Substitutions in a minibinder designed against an ArsR family regulator

The target is an ArsR family transcriptional regulator from Paenibacillaceae.

Target sequence: MAVIEKKVLKTIEEIRIFSDPYRMKIMNQYRKTSRPATIKEIADKLGEVPAKVYYHARKLESIGLLELAETKLINGITAKYYTAFEGTIEVNQDIVDDSIKEVYASEAQKLIARTFDESKERYLNNKRSKSAGIALLMNTDLFMTPDEAKDLKAYLEQLTSKYGKKTKPEQSSYHFLSSLSNDPD

Starting minibinder sequence: GITGPLSKVLDFVDDDPNARALFGLMLQVAQYFLLDDGDSVELKPKDDKVELEIKVGKNTIRFIFKKKKQ

Structure prediction before any mutation:
């Protein structure tokens, strides 16, 4: 007691079981429930067929992220109640290898692309508003040493930290996106 | 948004395929475990590693990156 449980994912198979989006939803639903629950209860909350949830729950159980907590006999039927692992789930860069690199690197690229798409939509929506405030669109090349680029990055981080929270009632929201990258070669 | 602490990981790690893949897994977890008012993302640089923690209720999901040498 008093020791936070830790589960270190040590194999690619464990990472693949943990990282599946549908299984993450199942785990999150158990977390929100905060008590032992049957697979049927979880499936009902997710709007899913219980057989599909059972399949994924057995995968989670195989790596200790879902555990059978108790069984009850209800109207002649055995009900199995499970709990989700509580504690720290740890993933170390050392176990990442070639077999999963392309899968997860592409997820990072997709999220970055979505960030640009969302900022584009917000800028275009601003241009359609008659109440538009100050707007800026800057697309240019800079010629910098690595140290000069680091200084620019630090300056931008300082500005976004300074204005990251509303501190005066007269402040209004501005969406700000910046991108700085070195061209290859 | 969630990009502040997450993007700062890249300041501490080398740009190599393993770090990139773990970063992508981290983003996927953050996206699907999103994030009630009590949830958080915390960056913890250490001597030889950088830990990024996603705290969701009673769980912590910790990603350990190798810190670039200086």
């Amino acid at each position: 007691m008093a020791v936070i449980e830790k589960k270190v994912l040590k194999t690619i198979e464990e990472i693949r079981i943990f990282s599946d989006p549908y299984r993450m939803k199942i785990m999150n639903q158990y977390r929100k429930t905060s008590r032992p629950a049957t697979i049927k209860e979880i499936a009902d909350k997710l709007g899913e067929v219980p057989a599909k949830v059972y399949y994924h729950a057995r995968k989670l159980e195989s790596i200790g992220l879902l555990e059978l907590a108790e069984t009850k006999l209800i109207n002649g039927i055995t009900a199995k109640y499970y709990t989700a692992f509580e504690g720290t789930i740890e993933v170390n860069q050392d176990i990442v290898d070639d077999s999963i690199k392309e899968v997860y690197a592409s997820e990072a690229q997709k999220l970055i692309a979505r960030t640009f798409d969302e900022s584009k939509e917000r800028y275009l929506n601003n241009k359609r508003s008659k109440s538009a405030g100050i707007a800026l669109l800057m697309n240019t090349d800079l010629f910098m040493t690595p140290d000069e680029a680091k200084d620019l990055k630090a300056y931008l981080e300082q500005l976004t930290s300074k204005y990251g929270k509303k501190t005066k009632p007269e402040q209004s929201s501005y969406h700000f996106l910046s991108s700085l990258s070195n061209d290859p070669d | 948004g969630i990009t502040g602490p997450l993007s700062k990981v890249l300041d501490f790690v080398d740009d190599d395929p393993n770090a990139r893949a773990l970063f992508g897994l981290m983003l996927q977890v953050a996206q699907y475990f999103l994030l009630d008012d009590g949830d958080s993302v915390e960056l913890k640089p250490k001597d030889d590693k950088v830990e990024l923690e996603i705290k969701v209720g009673k769980n912590t999901i910790r990603f350990i990156f190798k810190k670039k040498k200086q």

All structures and outcomes described here are computed predictions, and none has been tested by experiment.

The first mutant carries N59L in the binder's third strand, where the asparagine hydrogen bonds to the backbone of target F85 and G87. The substitution is predicted to stabilize the complex. The leucine lies against target M27, R31 and I89, while the neighbouring binder K58 gains a backbone hydrogen bond with target G87. A nonpolar side chain probably suits this largely hydrophobic site. This mutant becomes the parent, the best design so far, on which further substitutions are made.

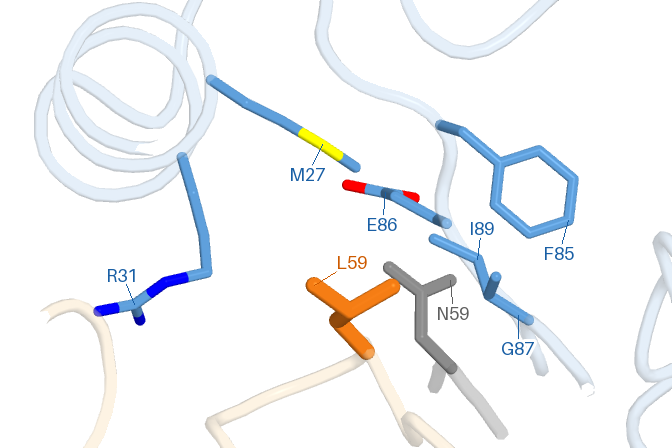
N59L beside target M27, R31, G87 and I89, with the old side chain gray, the new one orange and target residues blue. Each close-up shows one of several predicted models, with close polar atoms joined by dashes; the text goes by what most predictions agree on, which may be fewer bonds.

The next mutant combines A19G and L27I in the second helix with K68R near the C-terminus. A19 grazes target Q93, L27 rests on target A108 and L111, and K68 has no stable partner. It scores below the parent and is set aside. The isoleucine keeps L111 but loses A108. Both glycine and β-branched isoleucine are less suited to a helix than the residues they replace, so either could contribute.

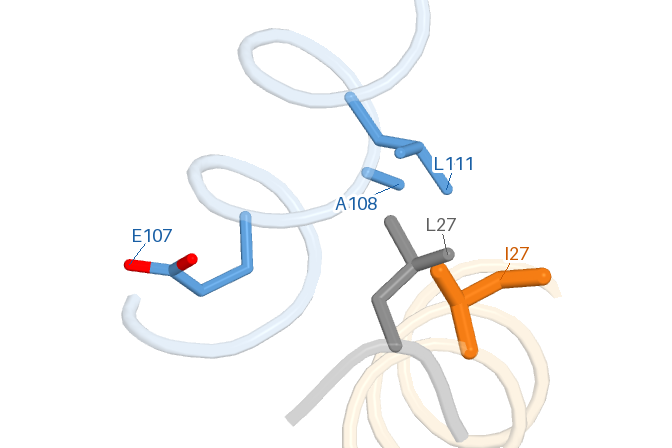
L27I with target E107, A108 and L111.

D16A, G24A and V29A follow. Loop residue D16 only brushes target Q93, as G24 does target Y104, E107 and A108, whereas V29 contacts target F18 and M24. Predicted binding is essentially unchanged, and the parent stays. Binder A24 now meets target Y104, and A29 retains target M24 without reaching F18. A small gain may offset a small loss.

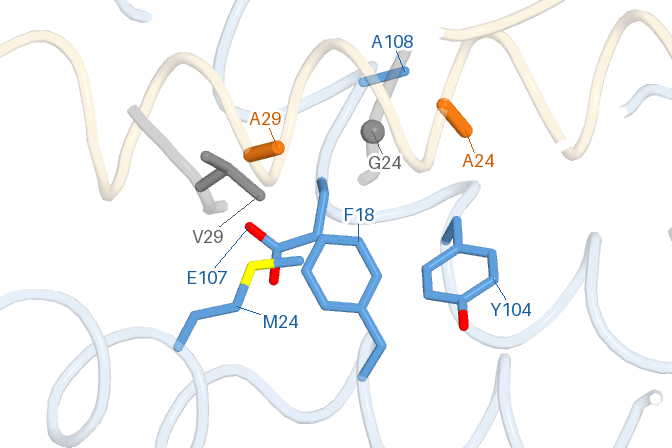
G24A and V29A with target F18, M24 and Y104.

R20F, L22Y and Y32F all fall in the second helix. R20 lies at the edge of target Y104, L22 covers target V91, Q93 and V96, and Y32 contacts target P21, M24, K25 and N28. Together they are predicted to weaken binding and are dropped. F20 reaches target A105, A108, Q109 and I112, and Y22 hydrogen bonds to the target V91 backbone, but F32 loses K25 and N28. Binder I64 also loses its backbone bond to V91, suggesting that the tyrosine at 22 may disturb the strand pairing.

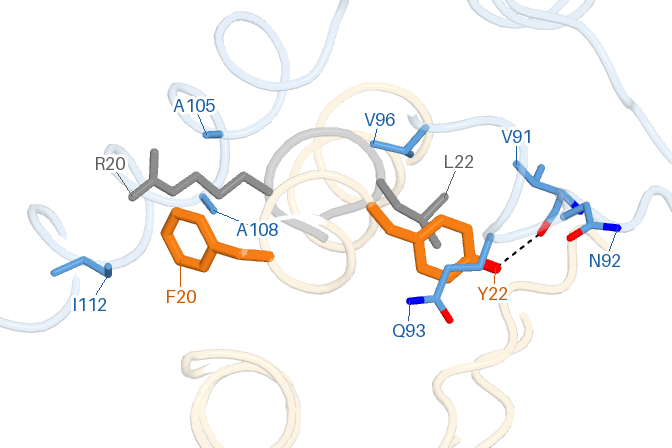
L22Y and R20F with target V91, Q93, V96, A105, A108 and I112.

Another mutant pairs T3H and K8I in the first helix with N18G in the second. T3 skims target R114 and T115, K8 makes no lasting contact, and N18 touches target Q93 and hydrogen bonds to target K101. The combination is predicted to be damaging and is not kept. Neither first-helix replacement engages the target, and the glycine hardly reaches Q93 or K101. Removing the side chain at 18 is a plausible cause, though it is not isolated.

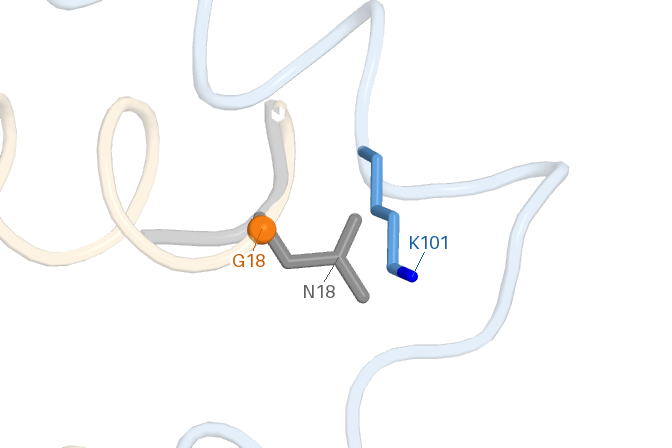
N18G near target K101, with the old binder laid onto the new pose.

A21Q alone replaces a second-helix alanine that sits against target K101. It is predicted to destabilize the complex severely, so the parent stands. The glutamine extends to target V96 and I100, while binder N18, L25 and Q28 lose interactions with target K101, Y104 and S19, respectively. A polar amide among hydrophobic side chains is probably costly and may unseat the helix.

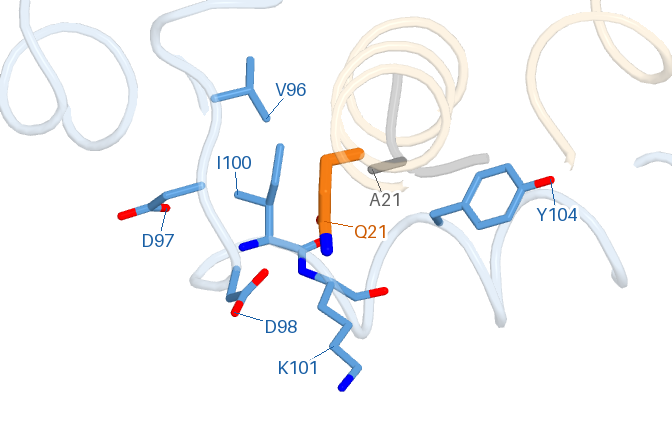
A21Q among target V96, I100, K101 and Y104.

G24N, L35M and I64F are tested together. G24 is only marginally in contact, loop residue L35 brushes target N28 and K32, and I64 lies over target E90 and N92 while pairing with the backbone of V91 and Q93. This mutant scores level with the parent, which is retained. Binder N24 touches target Y104, M35 finds no steady partner, and F64 reproduces the isoleucine's contacts. Position 64 seems to work largely through its backbone.

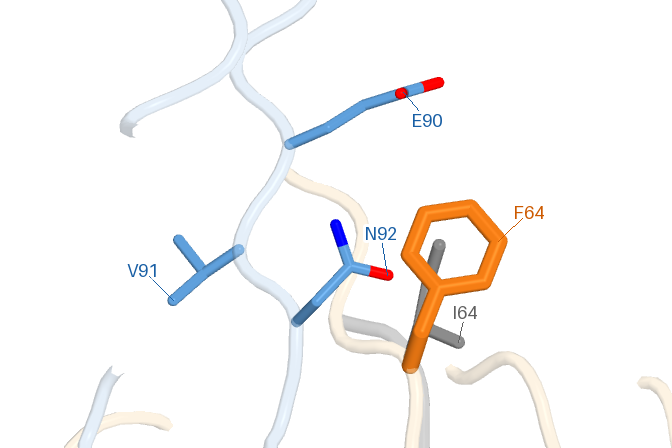
I64F over target E90, V91 and N92.

R20I exchanges the arginine at the edge of target Y104 for a nonpolar residue. The substitution is predicted to be tolerated without benefit and is not adopted. The isoleucine touches target A105, but binder L22 and L59 lose contact with target V96 and R31. Position 20 appears to be peripheral.

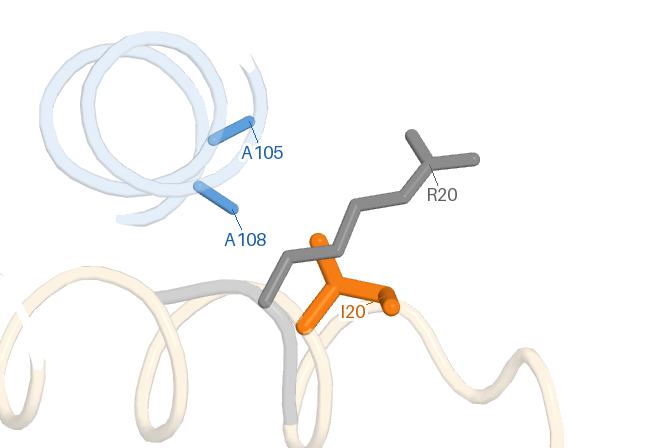
R20I beside target A105 and A108.

L6E, L59E and T60N come next. L6 has no regular partner, L59 rests on target M27, R31 and I89, and T60 touches target T88 while pairing with the backbone of G87 and I89. The mutant scores far below the parent and is discarded. Its position on the target cannot be predicted reliably, so new contacts cannot be assigned. A charge in the leucine's site and a poorer strand former at 60 are both plausible liabilities, and L6E could also unsettle the binder's own fold.

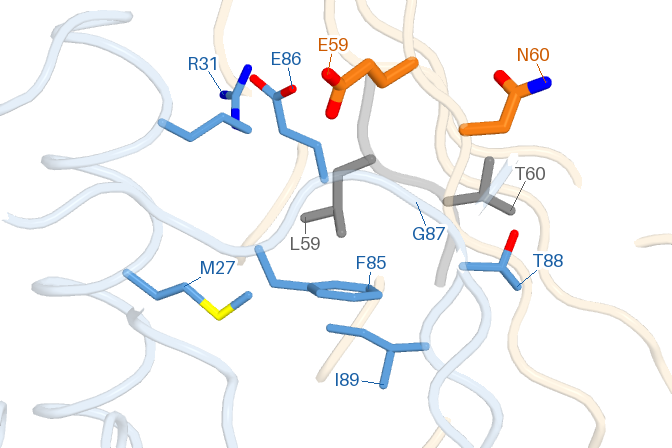
L59E and T60N laid onto the parent's pose, near target M27, R31, G87, T88 and I89.

In the mutant with A21F, V56A and K68W, the original residues are the alanine against target K101, a second-strand valine against target R31, and a lysine with no partner. Predicted stability is about the same, leaving the parent in place. F21 contacts target I15, V96, I100 and Y104, A56 hydrogen bonds to target R31 through its backbone, and W68 remains unengaged. Since a large ring is accommodated at 21 here, the penalty for glutamine more likely reflects polarity than size.

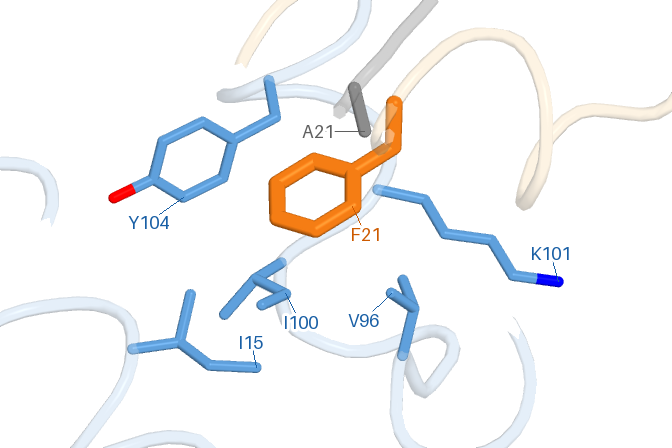
A21F among target I15, V96, I100, K101 and Y104.

N18K, Q28I and F33M alter the length of the second helix from end to end. N18 contacts target Q93 and K101, binder Q28 hydrogen bonds to the target S19 backbone and touches M24 and Y104, and F33 rests on target M24 and N28. The set is predicted to strengthen binding, and this mutant becomes the parent. K18 lies along target Q93 and V96 and hydrogen bonds to the D94 backbone. I28 meets target Y104 and E107, M33 keeps the phenylalanine's partners, and binder L35 settles against target N28. The lysine's reach and the nonpolar surface at 28 may both help, but their contributions cannot be separated.

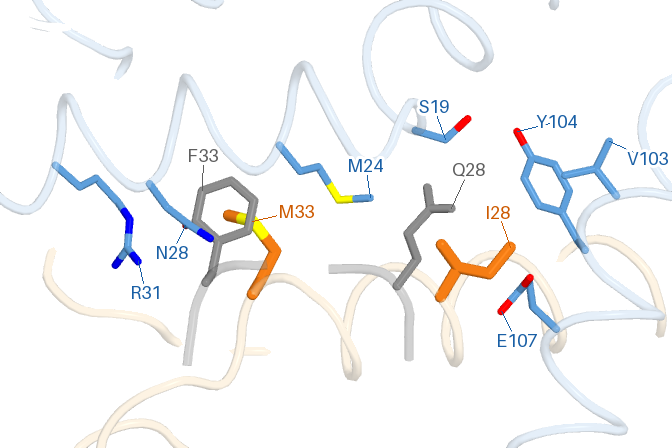
Q28I and F33M with target S19, M24, N28, Y104 and E107.

L6I, D11N and L35Q are made on this parent. L6 is out of steady contact, D11 forms a salt bridge with target K153 close to the like-charged E157, and L35 touches target N28. They are predicted to be neutral overall and are not carried forward. N11 leaves the interface, Q35 adds a hydrogen bond to target K32, and binder K68 forms a salt bridge with target E157. The new polar contacts may compensate for the lost one.

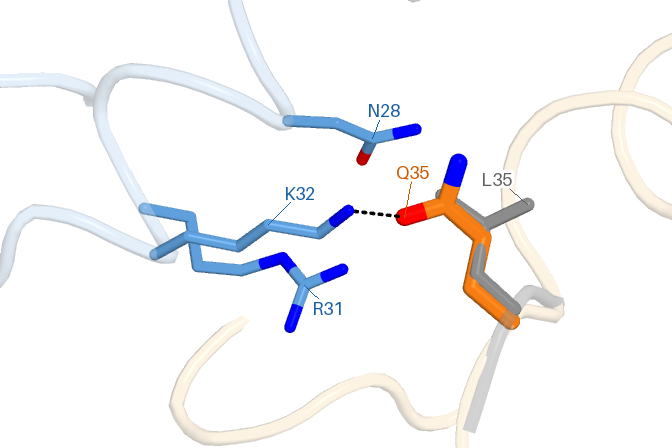
L35Q near target N28, R31 and K32, with the old binder laid onto the new pose.

D11R, K18A and I64Y replace the aspartate paired with target K153, the lysine bonded to target D94, and the isoleucine over target E90 and N92. This mutant is predicted to destabilize the complex, and the parent is kept. R11 has no stable contact, and A18 still touches target Q93 and V96 but loses the hydrogen bond. Y64 preserves the strand pairing and hydrogen bonds to target E90. Shortening residue 18 may be responsible, as may placing a positive charge near K153.

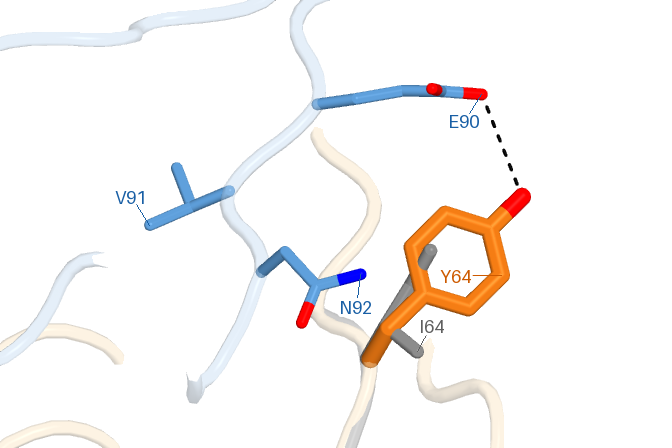
I64Y over target E90, V91 and N92, with the old binder laid onto the new pose.

L35Q by itself replaces the loop leucine that touches target N28. It scores about the same as the parent and is not retained. The glutamine trades that contact for a hydrogen bond to target K32, apparently an even exchange. Binder D11 also loses its salt bridge, which suggests that this pairing is dispensable.

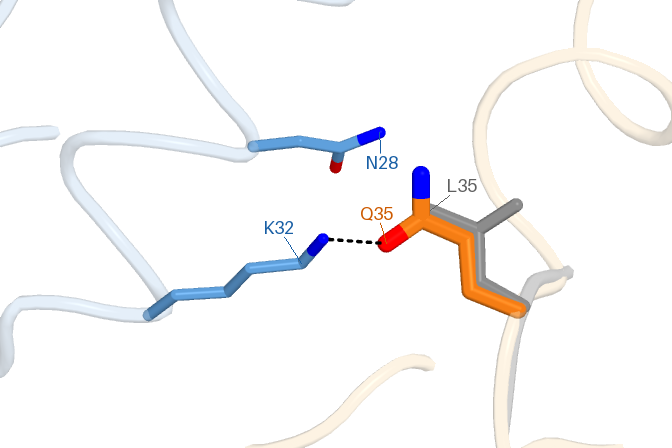
L35Q near target N28 and K32, with the old binder laid onto the new pose.

I28L changes the branching of the binder residue against target Y104 and E107. The substitution is predicted to be tolerated, with no gain that would displace the parent. The leucine keeps both partners and adds target S19 and M24. The contacts do not explain why this wider reach brings no advantage.

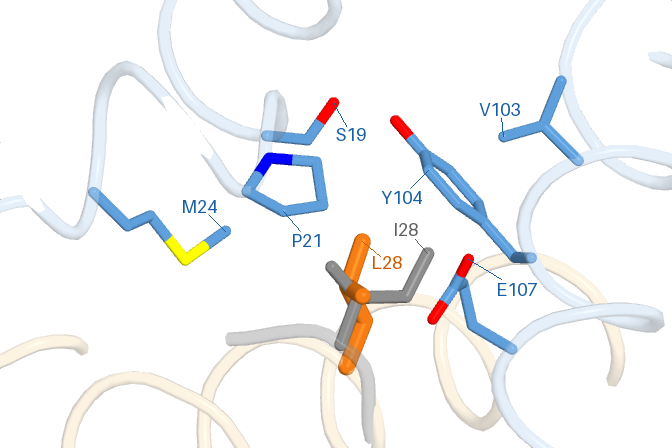
I28L with target S19, M24, Y104 and E107.

The best design overall carries N59L together with N18K, Q28I and F33M. It scores far above the starting design, and its interface is predicted with confidence.

Final minibinder sequence: GITGPLSKVLDFVDDDPKARALFGLMLIVAQYMLLDDGDSVELKPKDDKVELEIKVGKLTIRFIFKKKKQ

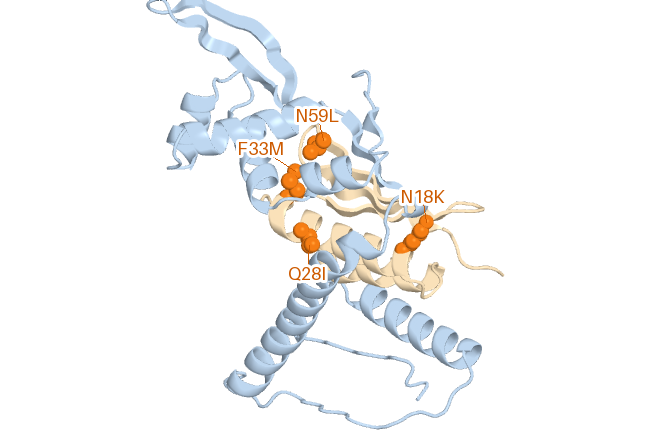
The final complex, with the target pale blue, the binder pale orange and side chains that differ from the start as orange spheres.

The predictions favor a binder that pairs residues 58 to 66 with the target backbone from G87 to Q93 and lays a mostly nonpolar helix alongside. The clearest side-chain preference is for leucine at 59, near target R31 and I89. On the helix, they favor a long hydrogen bond donor at 18 near target D94, a nonpolar residue at 21, and isoleucine or leucine at 28 against target Y104. Binder L22, L27, Y32 and M33 complete this face and are best retained, although the evidence for each comes from combined substitutions. Positions 20, 24 and 35 appear permissive, and 64 accepts isoleucine or phenylalanine. Glutamine at 21 is the clearest choice to avoid. With less certainty, the predictions also disfavor a charge at 59, a very short residue at 18, and changes that disturb the strand pairing.